# Reshaping a minibinder against a Cystobacter Fis family regulator

The starting design was a 64-residue minibinder whose two helices lay along a helical stretch of its target, a Fis family transcriptional regulator from Cystobacter.

Target sequence: MASQGYGEEELLTNRASVLVSGGTEDERRTWASVAARNFLHEGALLEVRQNEQLAEALKKTRGVVFIPDVARLNFVTQGLLVRCLQTQEERSKFIVGLSGGVEPARGKGTLREDLLYRLHRAHVDLSVEGMRERMVQRRAQLVADDLVRKAEAERLAAEKAAQMKASGVSIKSGRMHSRTVSRSASPKVTRT

Starting binder: SLREFRELRRALRRALREERAEFAEEKRRTGSREYARMLSETFRAILAIAAEFLRRQYRALMAQ

A model of the two together, with the target as the first chain:
Amino acid sequence: MASQGYGEEELLTNRASVLVSGGTEDERRTWASVAARNFLHEGALLEVRQNEQLAEALKKTRGVVFIPDVARLNFVTQGLLVRCLQTQEERSKFIVGLSGGVEPARGKGTLREDLLYRLHRAHVDLSVEGMRERMVQRRAQLVADDLVRKAEAERLAAEKAAQMKASGVSIKSGRMHSRTVSRSASPKVTRT
Amino acid sequence: SLREFRELRRALRRALREERAEFAEEKRRTGSREYARMLSETFRAILAIAAEFLRRQYRALMAQ
């Protein structure tokens, strides 16, 4: 269940670290991957499955880090994450996965209470009815927007190249066999 | 111009092919039929959004 703090779309795009509970590991990874597409310029999504991997990942200050199930990490490791969230102004965006729900993990004693407190305002519960359909739509929209942006950038680059070719600019590249190419040896250009 | 639209369409189709390959790889990795179905639905939605974008671009071109 989304908390009163942030909406899910905001959590996908802002730099806040997020608790993603429930669903399957693949579904949690999908949520993280969708979020990570907003941060591709900072590197690929880094997945952390083990205690020692988290210690190394905490050294990063950019990009997105996905933890499939934080309750499988020991309490010392979870504590390192808490400290990072409390004290570091520049840090990776952490997508902190939790298998099952928060209450079962609390009952088992596998989730630190201070970690939960740190993340409670940024909580996405994948067990909520309708969440799968929302994930499909959100991922589709985000990916499509990115692909359109890439395609438009490529078209703009091609347009610039065509403009330069039409103007007759030819520098050092060699032989040109075009009826519209200006004479390279001409001392005068009438239109300039 | 129609040429610019064709270049845009070609570039977008190229990007979609790359994304399709990524989705296919993810489908191969999962052991879940439900998740694989979700991936197929997602890529189909991507195609629908891209197609609508191209239709709007074409209409804008023809309105000139």
């Amino acid at each position: 269940m989304a908390s009163q703090g942030y909406g899910e779309e905001e959590l996908l795009t802002n730099r806040a670290s997020v608790l993603v509970s429930g669903g399957t590991e693949d579904e949690r990874r999908t949520w993280a991957s969708v979020a990570a597409r907003n941060f591709l310029h900072e590197g690929a999504l880094l997945e952390v499955r083990q205690n020692e991997q988290l210690a190394e990942a905490l050294k990063k200050t950019r990009g997105v880090v996905f933890i499939p199930d934080v309750a499988r990490l020991n309490f010392v490791t979870q504590g390192l994450l808490v400290r990072c969230l409390q004290t570091q102004e520049e840090r990776s965006k952490f997508i902190v996965g939790l298998s099952g729900g928060v209450e079962p993990a609390r009952g088992k004693g596998t989730l630190r209470e201070d970690l939960l407190y740190r993340l409670h305002r940024a909580h996405v519960d994948l067990s909520v009815e309708g969440m799968r359909e929302r994930m499909v739509q959100r991922r589709a929209q985000l990916v499509a927007d990115d692909l359109v942006r890439k395609a438009e950038a490529e078209r703009l680059a091609a347009e610039k190249a065509a403009q330069m070719k039409a103007s007759g600019v030819s520098i050092k590249s060699g032989r040109m066999h075009s009826r519209t190419v200006s004479r390279s040896a001409s001392p005068k250009v009438t239109r300039t | 111009s129609l040429r610019e639209f064709r270049e845009l369409r070609r570039a977008l189709r190229r990007a979609l092919r790359e994304e399709r390959a990524e989705f296919a790889e993810e489908k191969r990795r999962t052991g879940s039929r439900e998740y694989a179905r979700m991936l197929s639905e997602t890529f189909r939605a991507i195609l629908a959004i891209a197609a609508e974008f191209l239709r709007r671009q074409y209409r804008a071109l023809m309105a000139q």

At the centre, binder Leu12, Ala15, Leu16, Ile46, Ile49 and Phe53 covered a nonpolar strip formed by target Ala140, Val143, Ala144, Leu147, Val148 and Ala151. Salt bridges flanked it, joining binder Arg14 to target Glu154 and binder Glu26 to target Arg139.

Each trial made two swaps in the incumbent, the best design so far, and was judged against it. All structures and effects on binding described here came from computation, not experiment.

## Trial 1: Glu4 to Asp and Leu12 to Lys

In the binder's first helix, Glu4 sat near the like-charged target Glu159, while Leu12 rested against target Leu147, Val148 and Ala151. The variant was predicted to bind far worse and was dropped. It could not be placed reliably on the target. Burying a charged lysine in the nonpolar strip was the likeliest cause, though neither swap was tested alone.

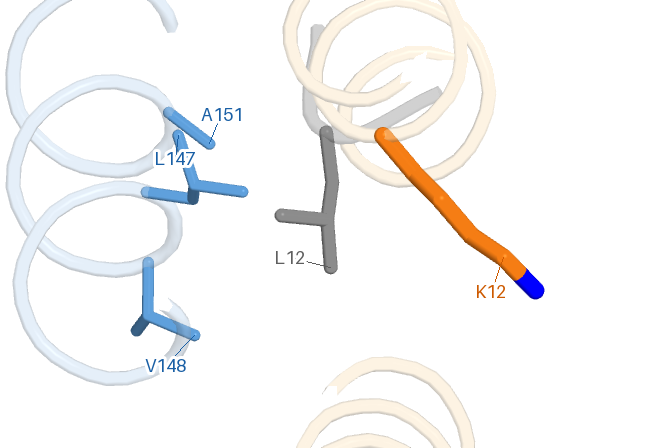
Leu12 to Lys, overlaid on the earlier pose, with the old side chain gray, the new one orange and target Leu147, Val148 and Ala151 blue. Throughout, dashed lines are the polar contacts of just the one model drawn; the text counts only contacts that most of the models share.

## Trial 2: Glu7 to Gln and Leu16 to Ile

Binder Glu7 grazed target Arg155 and Ala158, and Leu16 leaned on target Leu147. The design ranked about the same, so the incumbent stayed. Gln7 settled against Arg155, while Ile16 only brushed Leu147. A small gain may have offset a small loss.

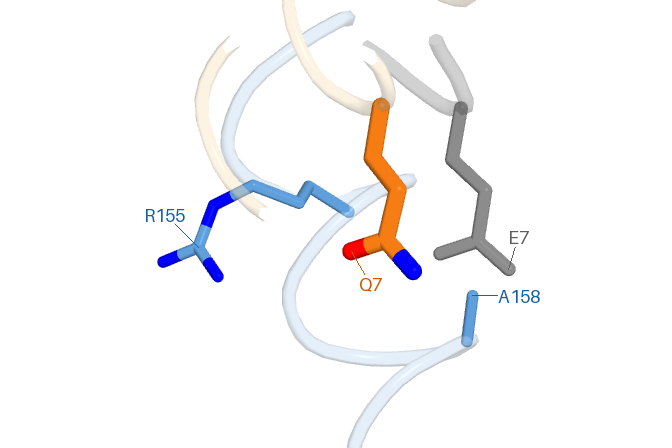
Glu7 to Gln beside target Arg155 and Ala158.

## Trial 3: Ala11 to Lys and Ile46 to Phe

Binder Ala11 lay against target Ala151 and Glu154, and Ile46, in the second helix, met target Ala140, Val143 and Ala144. Predicted affinity decreased sharply, and both swaps were discarded. No dependable pose emerged. Both side chains had grown, and a rigid ring at central position 46 may have been especially hard to accommodate.

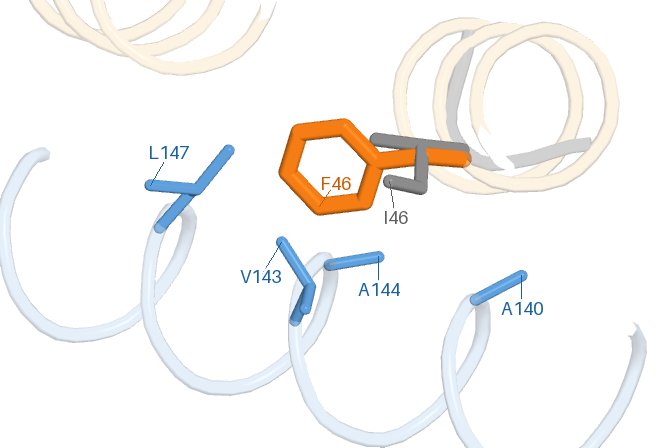
Ile46 to Phe, overlaid on the earlier pose, with target Ala140, Val143, Ala144 and Leu147.

## Trial 4: Leu8 to Pro and Tyr35 to Lys

Binder Leu8 touched target Ala151 and Glu152. At the opposite end of the interface, binder Tyr35 lay against target Asp26 and Glu27 and hydrogen-bonded to target Thr30. The variant ranked higher and became the incumbent.

Pro8 now rested on target Arg155, and Lys35 just reached Asp26. Binder Glu4 no longer sat near target Glu159, and binder Met38 lost contact with target Met135. Relief of charge repulsion and a positive side chain near an acidic patch may both have helped. Proline usually strains a helix, but perhaps cost little this near its start.

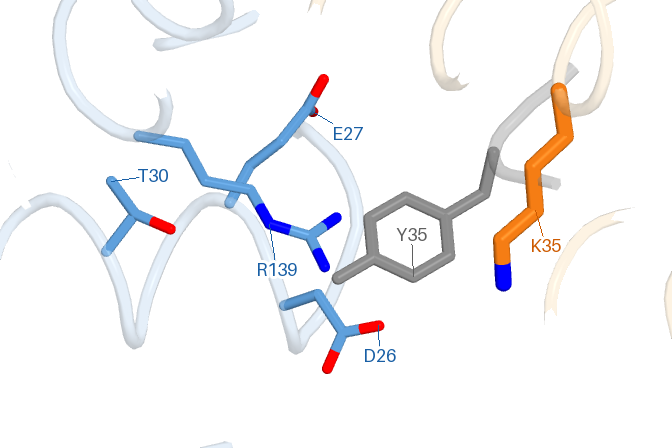
Tyr35 to Lys with target Asp26, Glu27, Thr30 and Arg139.

## Trial 5: Met38 to Thr and Thr42 to Ile

In the incumbent's second helix, Met38 contacted target Arg132 and Val136, and Thr42 contacted target Arg139 and Ala140. The new design was predicted to bind better, and both swaps were carried forward.

Thr38 hydrogen-bonded to Arg132, while Ile42 kept its predecessor's partners and added Val136. Binder Glu41 gained a salt bridge to Arg132, although binder Phe23 lost its contact with Arg139. The pair plausibly matched the surface better, offering a hydroxyl to the arginine and a branched hydrocarbon to the valine, but the credit could not be divided.

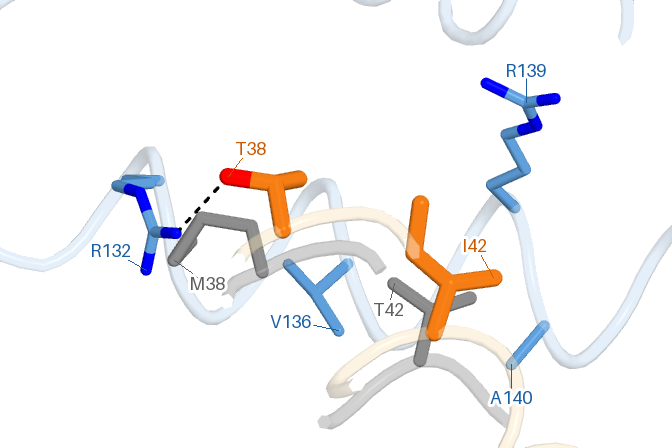
Met38 to Thr and Thr42 to Ile with target Arg132, Val136, Arg139 and Ala140.

## Trial 6: Thr30 to Ser and Arg33 to Pro

Binder Thr30 and Arg33 flanked the turn between the helices, and neither had a lasting contact with the target. Predicted affinity was essentially unchanged, and the incumbent remained. The replacements stayed out of contact too, probably explaining why even proline mattered little.

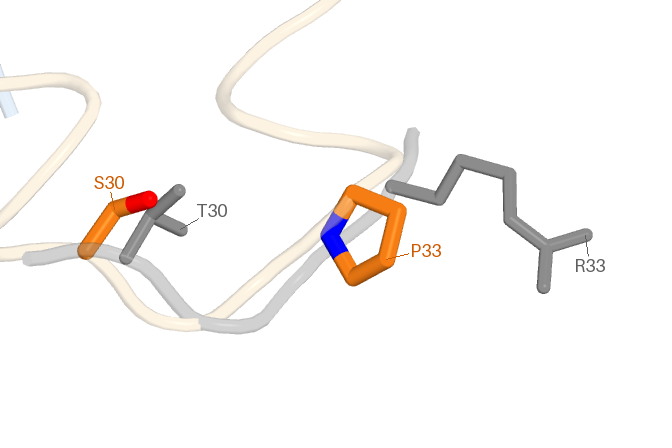
Thr30 to Ser and Arg33 to Pro, with no target residue near enough to draw.

## Trial 7: Leu12 to Trp and Ile42 to Gln

Binder Leu12 nestled among target Leu147, Val148 and Ala151, and Ile42 covered target Val136, Arg139 and Ala140. By the model, this variant was far less likely to bind, and it was rejected. No trustworthy arrangement was found. Tryptophan may have crowded one nonpolar contact while polar glutamine weakened another.

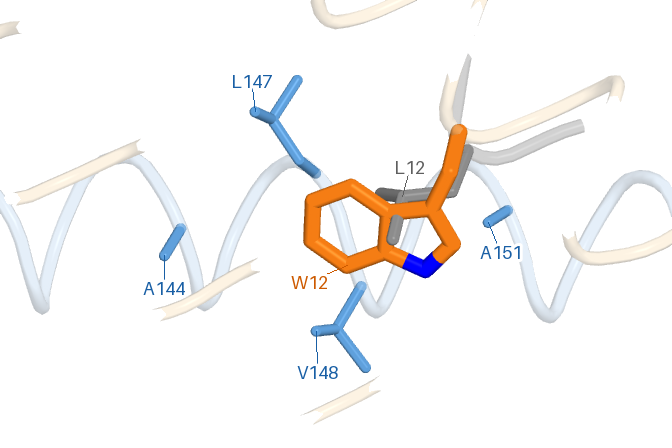
Leu12 to Trp with target Ala144, Leu147, Val148 and Ala151.

## Trial 8: Ser1 to His and Leu39 to Phe

Ser1, at the binder's tip, had no stable partner, and Leu39 only skimmed target Arg139. The design ranked far lower and was set aside.

His1 and Phe39 made no more contact than the residues they replaced. Binder Glu26, however, lost its salt bridge to Arg139, along with its unfavorable closeness to target Asp26. The larger ring may have disturbed that bridge indirectly, though the contacts did not fully explain so large a drop.

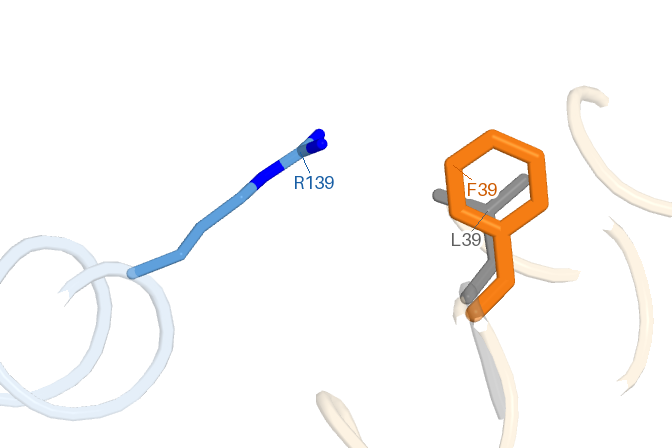
Leu39 to Phe next to target Arg139.

## Trial 9: Glu19 to Gln and Leu61 to Ala

Binder Glu19 lay across target Val143 and Leu147, whereas Leu61, late in the second helix, had no steady partner on the target. The variant was predicted to bind much worse and was not kept. It yielded no reliable pose, and the earlier contacts offered little explanation. Glutamine is nearly the same shape as glutamate, so trimming Leu61 may instead have weakened the binder's own packing.

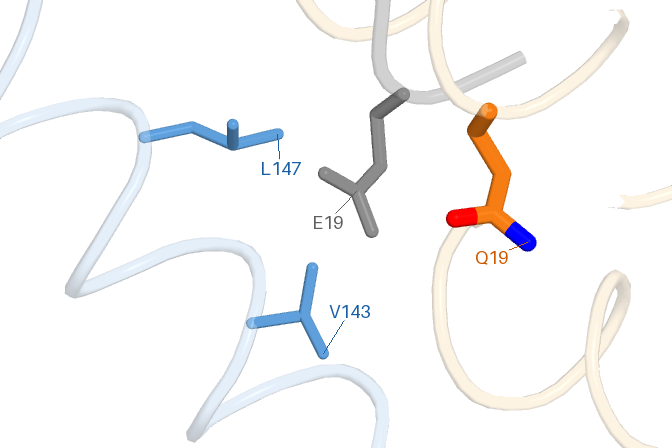
Glu19 to Gln, overlaid on the earlier pose, with target Val143 and Leu147.

## Trial 10: Ile42 to Val and Ile46 to Asn

These binder isoleucines sat one turn apart, Ile42 against target Val136, Arg139 and Ala140, and Ile46 against target Ala140 and Val143. Predicted affinity decreased steeply, leaving the incumbent in place. The model could not settle on a pose. Shortening one side chain and making the other polar probably removed too much nonpolar cover from the strip.

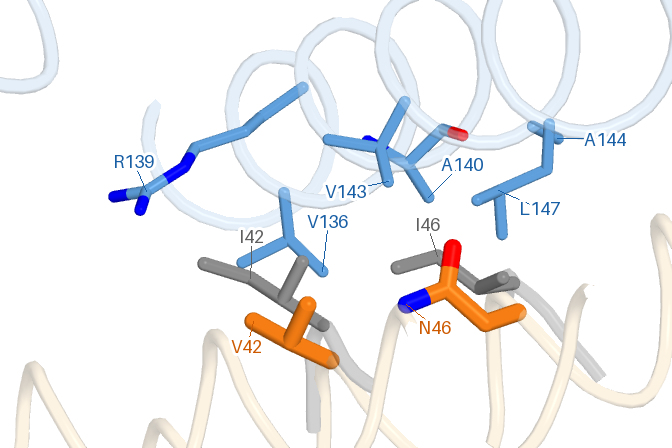
Ile42 to Val and Ile46 to Asn, overlaid on the earlier pose, with target Val136, Arg139, Ala140, Val143, Ala144 and Leu147.

## Trial 11: Ala15 to Leu and Glu41 to Gln

Binder Ala15 touched target Leu147, and Glu41 formed a salt bridge with target Arg132. The result ranked level with the incumbent and did not replace it.

Leu15 extended its reach to target Lys150 and Ala151, but binder Leu12 lost Ala151 and binder Glu18 lost a salt bridge to Lys150. Gln41 gave up the Arg132 bridge and merely grazed target Val136. The added packing seemed to be paid for with existing contacts.

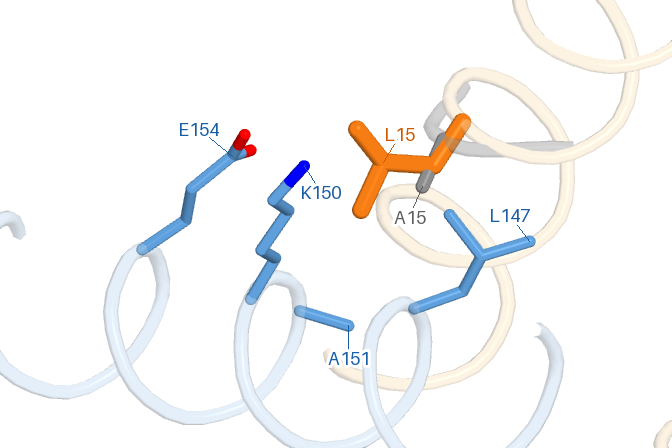
Ala15 to Leu with target Leu147, Lys150, Ala151 and Glu154.

## Trial 12: Ala15 to Leu and Glu19 to Gln

Binder Ala15 and Glu19 shared target Leu147, with Glu19 also touching target Val143. By the model, the variant was about as likely to bind as the incumbent, which stayed.

Leu15 again added target Lys150 and Ala151, and again the bridge from binder Glu18 disappeared. Gln19 preserved both contacts, and binder Ile46 picked up target Ala144. Position 19 thus appeared not to need a charge here, which cast more suspicion on Leu61 to Ala in trial 9.

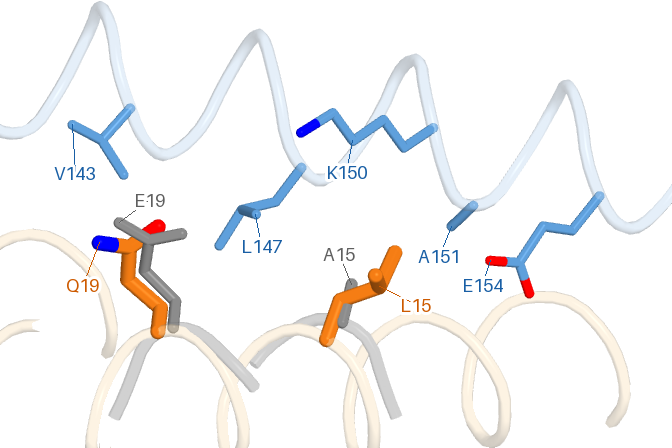
Ala15 to Leu and Glu19 to Gln with target Val143, Leu147, Lys150, Ala151 and Glu154.

## Trial 13: Arg14 to Lys and Ile49 to Glu

Binder Arg14 paired with target Glu154, and Ile49 sat on target Ala140, Gln141 and Ala144. This design was predicted to bind worse and was dropped. The binder adopted a different pose in which neither new residue held a contact. Since lysine conserved the positive charge, the likelier cause was glutamate facing two alanines that could not compensate for burying it.

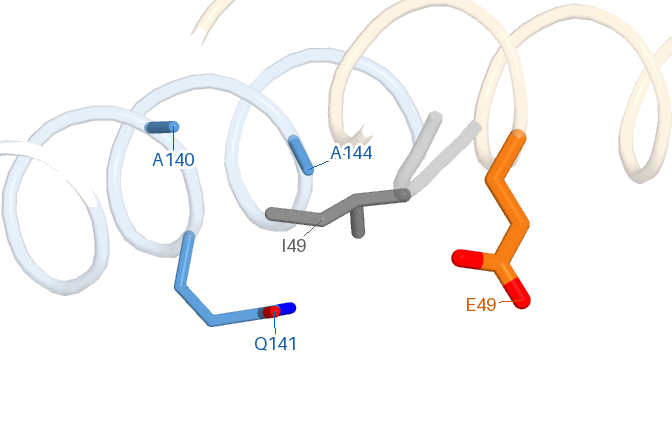
Ile49 to Glu with target Ala140, Gln141 and Ala144.

## Trial 14: Leu12 to Tyr and Ile46 to Phe

Binder Leu12 contacted target Leu147, Val148 and Ala151, while Ile46 contacted target Ala140 and Val143. The variant ranked lower, and the incumbent held.

Tyr12 lost Val148, whereas Phe46 spread onto target Ala144 and Leu147. Binder Phe23 gained Val143, and binder Glu19 lost Leu147. Wider contact at position 46 did not mean a better fit overall, perhaps because the two rings disturbed the close seating of the helices.

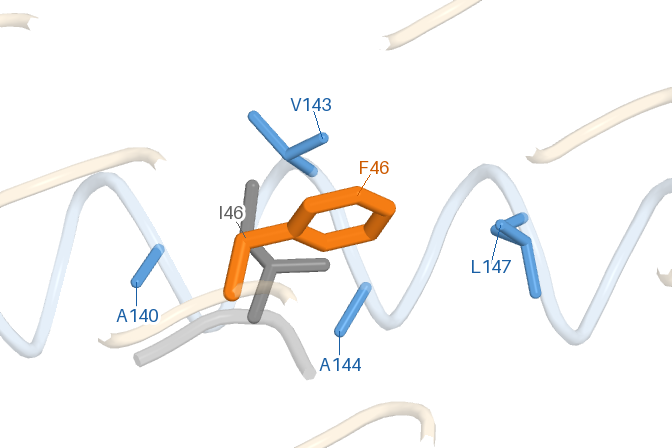
Ile46 to Phe with target Ala140, Val143, Ala144 and Leu147.

## Trial 15: Arg14 to Lys and Phe53 to Thr

Binder Arg14 bridged to target Glu154, and Phe53 rested on target Val148. Predicted affinity hardly moved, and neither swap was adopted. Lys14 maintained the bridge, while Thr53 only brushed Val148, suggesting that the ring was dispensable. The tolerance of lysine also pointed to Ile49 to Glu as the main liability in trial 13.

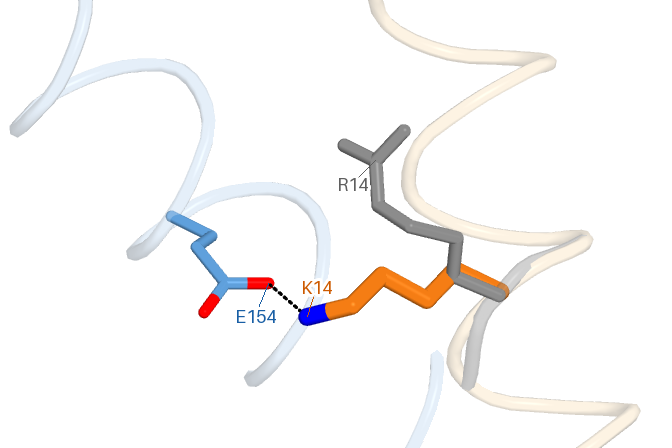
Arg14 to Lys near target Glu154, with the old binder overlaid on the new pose.

## Trial 16: Glu4 to Ser and Ala11 to Lys

Binder Glu4 had no persistent contact in the incumbent, and Ala11 touched target Ala151. The design ranked about the same and was not taken forward. Ser4 remained free and Lys11 kept Ala151, while binder Leu12 lost that residue and binder Ile46 gained target Ala144. Lysine evidently fitted here, making Ile46 to Phe the stronger suspect in trial 3, although the incumbent had since changed.

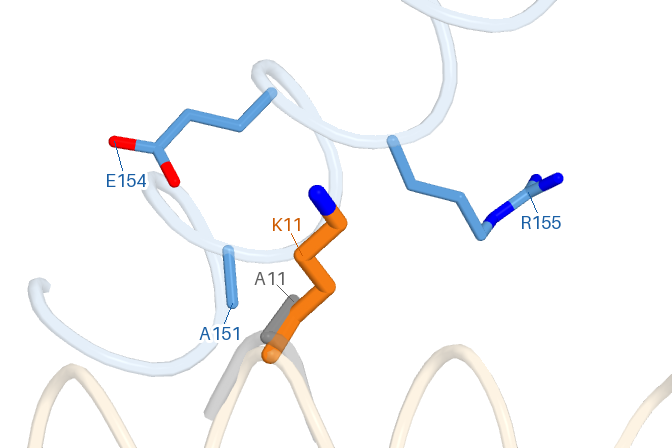
Ala11 to Lys with target Ala151, Glu154 and Arg155.

## The best design and what the target wants

The overall best came from trial 5, carrying Leu8 to Pro, Tyr35 to Lys, Met38 to Thr and Thr42 to Ile. It was predicted to bind far better than the start, with a confidently modelled interface in which binder Lys35 formed a salt bridge to target Asp26.

Final binder: SLREFREPRRALRRALREERAEFAEEKRRTGSREKARTLSEIFRAILAIAAEFLRRQYRALMAQ

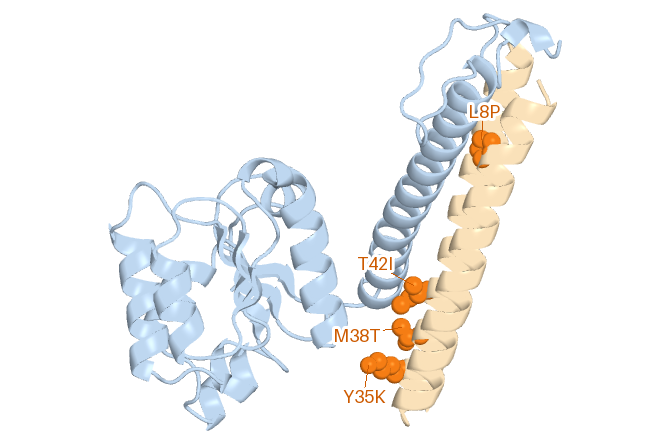
The final complex, with the target pale blue, the binder pale orange and side chains that differ from the start as orange spheres.

The predictions favored medium-sized aliphatic side chains at binder positions 12, 42, 46 and 49, covering the target's nonpolar strip from Val136 to Ala151. Around that core they favored complementary polar partners: binder Arg14 or Lys14 for target Glu154, Glu18 for target Lys150, Glu26 for target Arg139, Lys35 for target Asp26, and Thr38 with Glu41 for target Arg132. The gains came in pairs, Pro8 with Lys35 and Thr38 with Ile42, so each pair is best kept together.

Binder positions 4, 7, 11, 15, 16, 19, 30, 33, 41 and 53 each tolerated a swap in at least one pairing. The predictions argued against aromatic bulk at 12 and 46, against charged or amide side chains in the core and, less certainly, against enlarging Leu39 or trimming Leu61, even though those two made little or no contact with the target.